Side-chain swaps in a nanobody against a bacterial DUF5615 domain-containing protein

The nanobody covers a patch of this DUF5615 domain-containing protein made of a strand with aromatic side chains, a neighboring helix, and a loop presenting arginine and histidine. Every structure and effect described here is computed, and none comes from a binding experiment.

Target sequence: MSAMRFLLDENVDVLYHTQLLEREPTIVAWMVGTPGAPPKGTLDPTILVWCERNSFILVTNNRHSMPAHLQDHLAQGQHIPGIFILNAKMSVGETIEELLLIWGASHEQEYRDNIWFLPVSS

Starting nanobody: EVKLVESGGGLVQPGGSLRLSCAASGFTFSIFLMGWYRQTPGKQRDLVADIDSDGSTDYGDSVKGRFTISRDNTKNTVYLQMNSLKPEDTAVYYCAAYDYRENRNYYWGQGTQVTVSS

Folding the sequences together gives this model.
Amino acid sequence: MSAMRFLLDENVDVLYHTQLLEREPTIVAWMVGTPGAPPKGTLDPTILVWCERNSFILVTNNRHSMPAHLQDHLAQGQHIPGIFILNAKMSVGETIEELLLIWGASHEQEYRDNIWFLPVSS
Amino acid sequence: EVKLVESGGGLVQPGGSLRLSCAASGFTFSIFLMGWYRQTPGKQRDLVADIDSDGSTDYGDSVKGRFTISRDNTKNTVYLQMNSLKPEDTAVYYCAAYDYRENRNYYWGQGTQVTVSS
């Protein structure tokens, strides 16, 4: 049983969250802005700190500024379980299949402190 | 040791052009994602442009149509051609390299200043 937990950034289409849970009801996948998760409008550096404290992998489409945010986060001696960057060329279905494969096949620490552009599988 | 060295920054008038270069060493250049980021004081570093190993490019919205990224794998160099420069383009420009295969790390240059001012 995978212990991976995903936090979907507020700009990720809600369909990703819905389809993940429909396909795998036991997955822990939260969206920014829902109870227990960071509220909408939370800045990316704060999101990274939250993910570290709560052991969530961040799923986002923000490839433009996230590399710099991660650099700053790590330079402060902080960590994160991982960051997945969505690929606009992948369908929702392909993306869900990839996330479920990662969730089912991977160890919790495999993606630590790095950005991973989807797909991570060959 | 991965090394990225930017050059080509300077002072230019609005509407002018500059070409930035980033000379790379210490890795297999042809298989890396190469890019340019910029940072103004008090703000975060944001993507200007990147170019993947297959030649695919991506641009920040504010520079589309004005800036062109290119790479020369025989010279291990990535370029940023900046046209129609505006005062808003004033920033430190950083070269970046990302390894998809081994380390999944970003590597950063020291930056070069671009100033657009009358």

Numbering runs sequentially along each chain and follows no antibody scheme. At the start, binder D50 and D58 form salt bridges with target R63, and binder L47 makes a backbone hydrogen bond with target H64. Framework residues Y37, Q44, R45 and W108 meet the target helix, while CDR3 and binder L33 cover the strand.

Trial 1. The swap Y106->G removes a CDR3 ring that rests on target P67. The result is a large predicted loss, and the starting design remains the current lead. No reliable pose emerges, probably because glycine leaves the proline uncovered and loosens the loop.

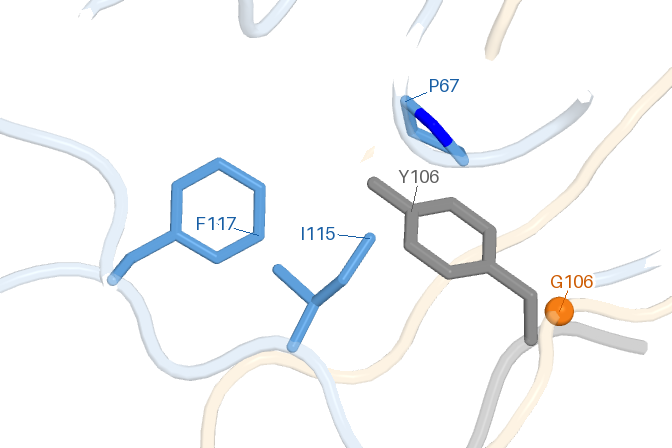
Y106->G beside target P67, I115 and F117, with old side chains gray, new ones orange and target residues blue. Each close-up shows one of several predicted models, with close polar atoms joined by dashes; the discussion ignores those that don't recur across predictions.

Trial 2. Y98->I and R104->Q both alter CDR3. Binder Y98 contacts target F117 and hydrogen-bonds to the target I115 backbone, while binder R104 lies against target N114 and W116. The pair badly underperforms in silico, leaving the pose uncertain. Isoleucine lacks tyrosine's ring and hydroxyl, though either swap could be responsible.

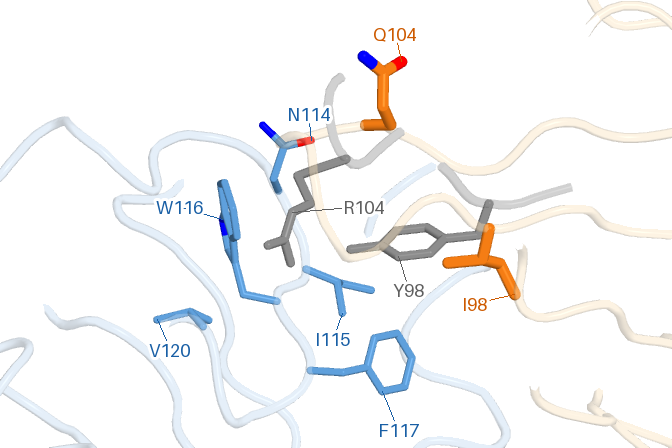
Y98->I and R104->Q near target N114, I115, W116 and F117.

Trial 3. F32->Q changes a CDR1 residue with no lasting target contact, and N103->P a CDR3 residue that grazes target N114. The predicted effect is positive, and both enter the current lead. Contacts at these positions are unchanged and do not explain it. Proline may stiffen the loop, or glutamine may suit an exposed site.

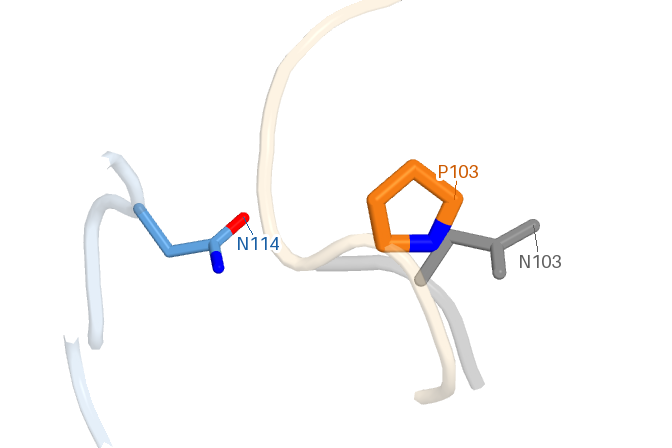
N103->P next to target N114.

Trial 4. Y106->F takes the hydroxyl off a ring now touching target P67 and I115. This is expected to hurt greatly and is dropped. The phenylalanine meets target P67 and F117. Elsewhere, binder D58 loses its salt bridge to target R63, and binder D54 gains one to target K89. In this background, the cost may come from that wider rearrangement.

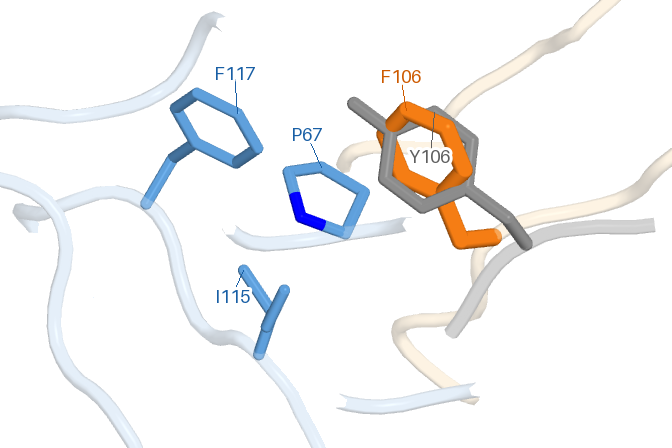
Y106->F among target P67, I115 and F117.

Trial 5. Y98->W enlarges a residue that sits against target I115 and F117 and bonds to the I115 backbone. A large predicted loss follows, so tyrosine stays. The variant has no dependable placement, suggesting that the bulkier indole cannot reproduce the phenol's fit along the strand.

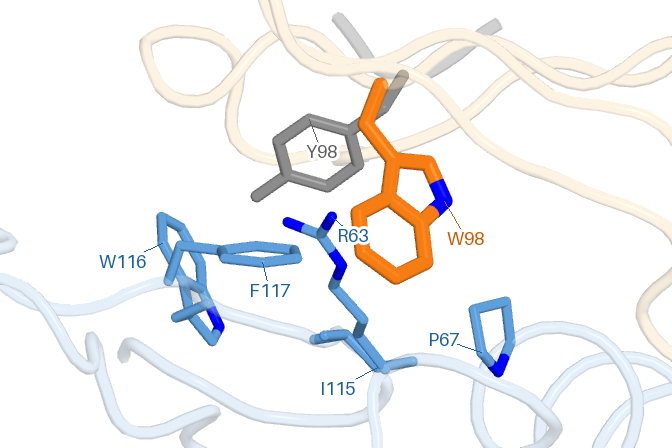
Y98->W with target R63, P67, I115, W116 and F117.

Trial 6. D50->S removes a CDR2 salt bridge to target R63, and Y98->R replaces the ring against target I115 and F117. The predicted effect is strongly negative, and neither is kept. The nanobody docks differently, with its S50 bonding to the target K40 backbone and its R98 pairing with target E10. Giving up both original anchors plausibly outweighs these new polar contacts.

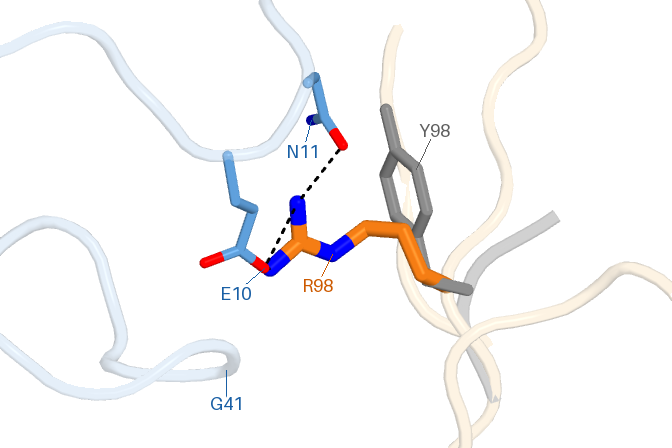
Y98->R near target E10, N11 and G41, with the old binder laid onto the new pose.

Trial 7. Y100->R replaces a CDR3 tyrosine that now only brushes target F117. It outperforms the current lead in silico and takes its place. The arginine lies against target W116 and V120, probably helped by its long, flexible chain. Binder Y98 gains contact with target W116 and moves its backbone hydrogen bond from target I115 to F117, and binder S56 bonds to target K89. Binder R45 and R104 lose their packing against target A68 and W116, respectively.

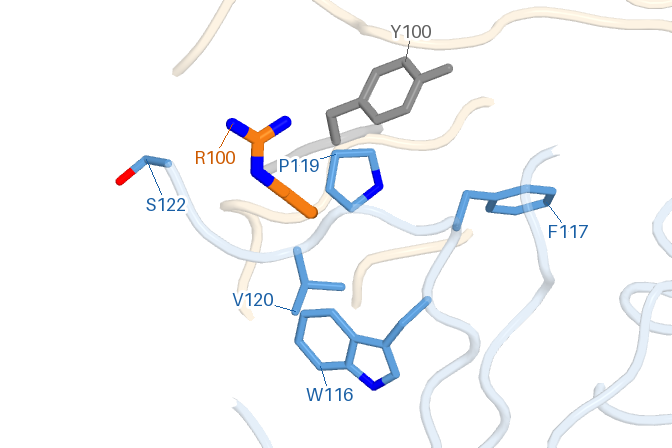
Y100->R alongside target W116, F117, P119, V120 and S122.

Trial 8. Y59->L alters a CDR2 residue in marginal contact with target H64. N105->S shortens a CDR3 residue that touches target N114, bonds to it through its own backbone, and also bonds to the target I115 backbone. Together they bring a steep predicted loss and no trustworthy pose. Serine may be too short to reach the strand, although neither swap is tested alone.

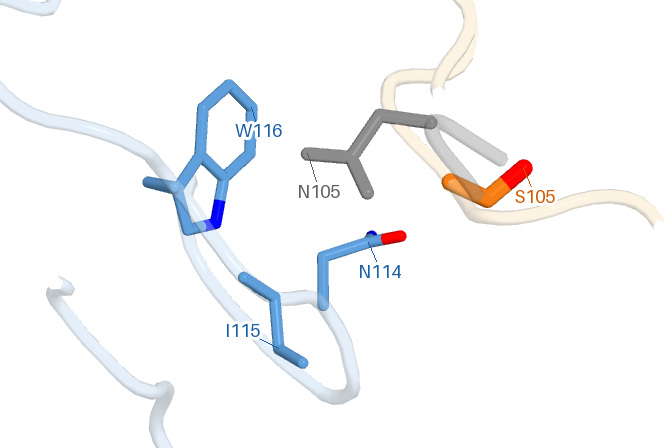
N105->S by target N114, I115 and W116.

Trial 9. Y98->W returns, now replacing a tyrosine that contacts target W116 and F117 and bonds to the F117 backbone. Again it is expected to hurt severely, and the pose is unresolved. An aromatic ring alone seems insufficient in either background.

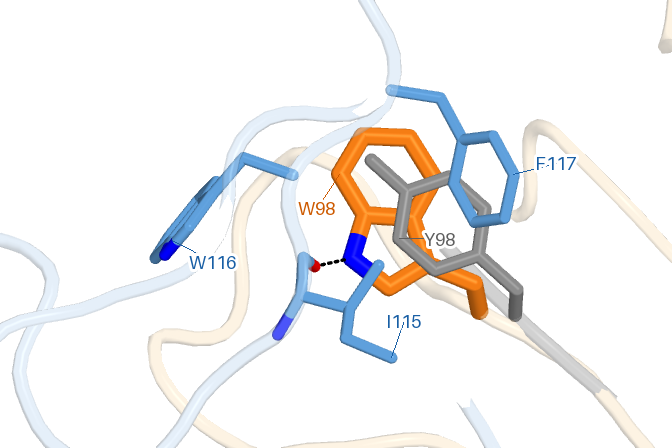
Y98->W against target I115, W116 and F117.

Trial 10. R100->Y reverts the residue lying on target W116 and V120, while N105->Y replaces the asparagine bonded to target N114 and I115. The variant underperforms in silico by a wide margin and cannot be placed reliably. Earlier leads dock with tyrosine at 100, which casts suspicion on the added bulk at 105, though both may contribute.

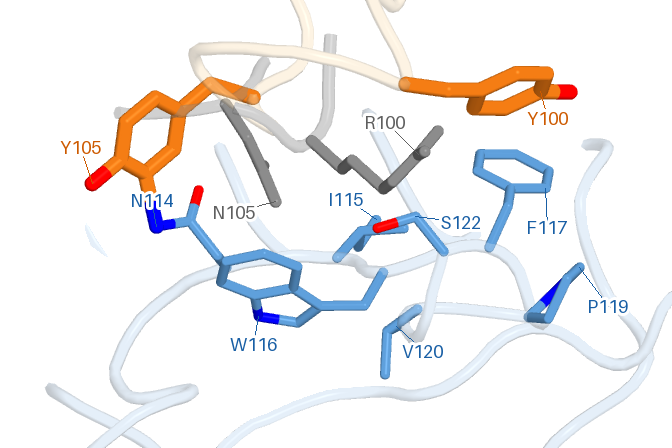
R100->Y and N105->Y along target N114 to F117 and V120.

Trial 11. Y98->I removes the ring on target W116 and F117, and Y106->F trims the one on target P67, I115 and F117. The predicted effect is sharply negative, with no convincing pose. Losing binder Y98's packing and hydrogen bond would fit the earlier trials, but the effects cannot be separated here.

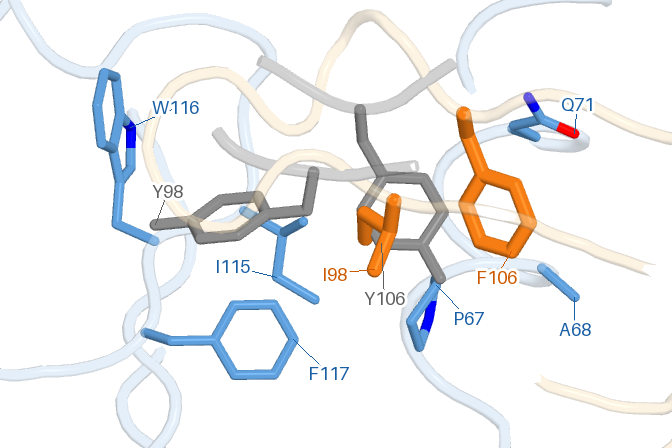
Y98->I and Y106->F near target P67, I115, W116 and F117.

Trial 12. N105->L puts a similarly sized nonpolar group in place of the amide beside target N114 and I115. Alone, it produces a large predicted loss. No clear pose remains, and since leucine's side chain cannot hydrogen-bond, the amide's polarity probably matters.

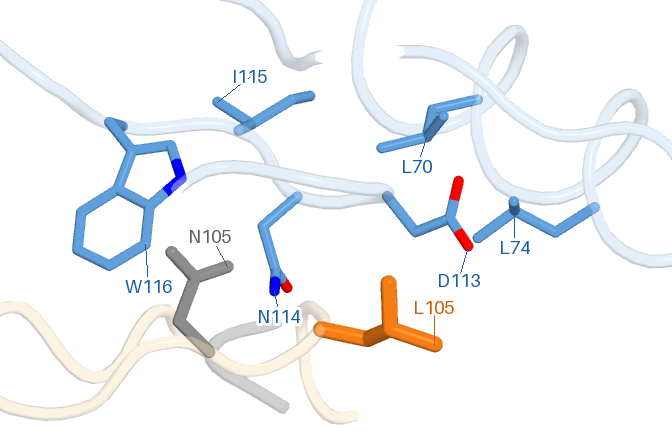
N105->L with target L70, L74 and D113 to W116.

Trial 13. D58->A deletes a CDR2 carboxylate that pairs with target R63 and hydrogen-bonds to target H64. This swap is expected to hurt substantially. Docking becomes uncertain, suggesting that binder D50 cannot make up for the missing charge at this loop.

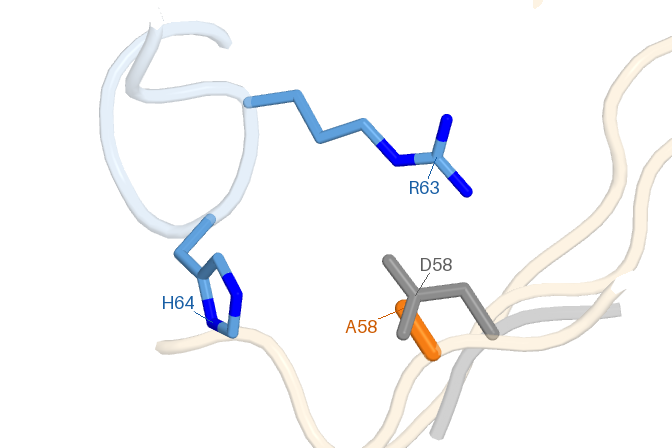
D58->A facing target R63 and H64.

Trial 14. N105->Q lengthens the amide beside target N114 and I115, and Y106->H changes the ring covering target P67, I115 and F117. The combination heavily underperforms in silico and has no settled pose. Glutamine may overshoot its backbone partner, or histidine may be too polar for that patch.

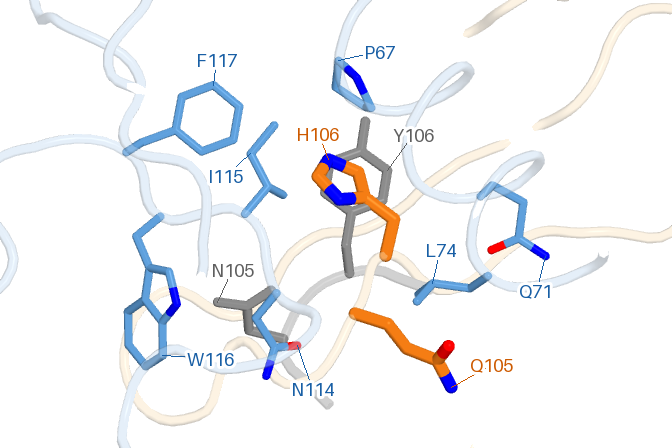
N105->Q and Y106->H around target P67 and N114 to F117.

Trial 15. L33->V shortens a CDR1 side chain resting on target F117. The predicted loss is large, and the current lead is still the design from trial 7. The pose is doubtful, perhaps because the shorter, beta-branched valine cannot reach the ring.

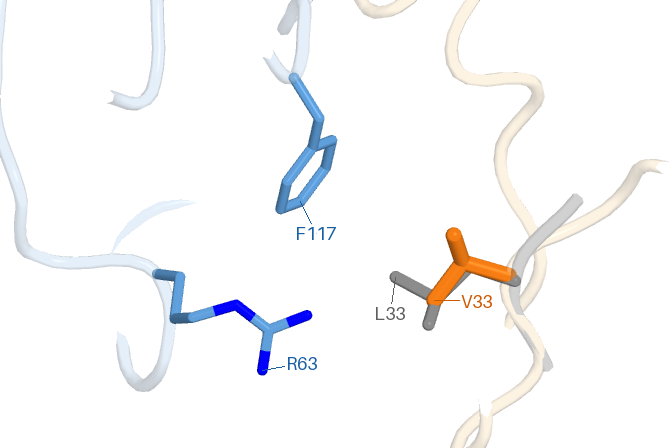
L33->V near target R63 and F117, with the variant laid onto the earlier design's pose.

Trial 16. D99->S changes a CDR3 residue without persistent target contact, and Y106->F again alters the ring on target P67, I115 and F117. The pair gives a predicted gain and becomes the current lead. Phenylalanine keeps the same partners, and binder R104 loses a hydrogen bond to the target D113 backbone, so the contacts do not explain the gain. Unlike trial 4, this binder has S99 and R100, which may let the loop accommodate phenylalanine, but neither new swap can take sole credit.

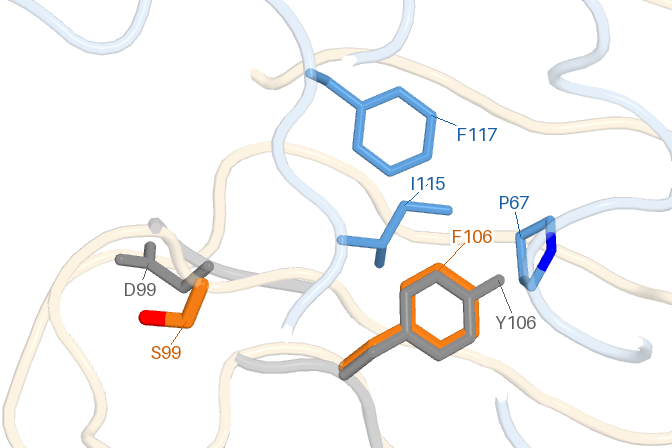
D99->S and Y106->F with target P67, I115 and F117.

The best design carries F32->Q, D99->S, Y100->R, N103->P and Y106->F. It far outperforms the start in silico and has a confidently predicted interface.

Final nanobody: EVKLVESGGGLVQPGGSLRLSCAASGFTFSIQLMGWYRQTPGKQRDLVADIDSDGSTDYGDSVKGRFTISRDNTKNTVYLQMNSLKPEDTAVYYCAAYSRREPRNFYWGQGTQVTVSS

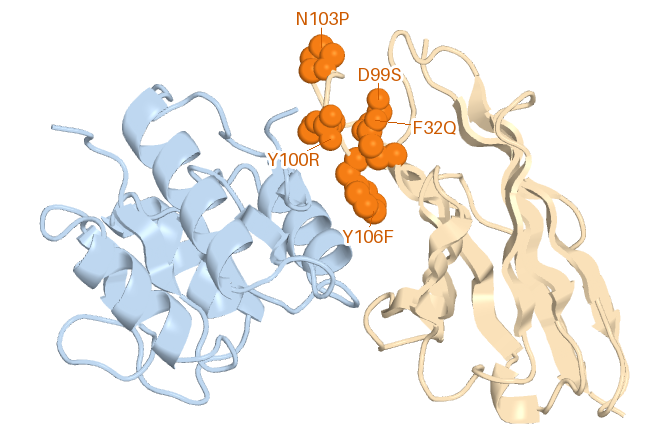
The final complex, with the target pale blue, the binder pale orange and side chains that differ from the start as orange spheres.

The predictions favor a binder that combines packing with backbone hydrogen bonds along the target strand. That means tyrosine at binder 98 against target W116 and F117, asparagine at binder 105 beside target N114 and I115, and arginine at binder 100 reaching target W116 and V120. They also favor leucine at binder 33 on target F117, and tyrosine or phenylalanine at binder 106 over target P67, depending on the surrounding loop. Binder D50 and D58 supply negative charge for target R63, while the framework contacts with target H64 and the helix persist but go untested. The changes they disfavor are removing those acids, shortening binder L33, stripping the ring from 106, and replacing binder Y98 or N105, even with similar side chains.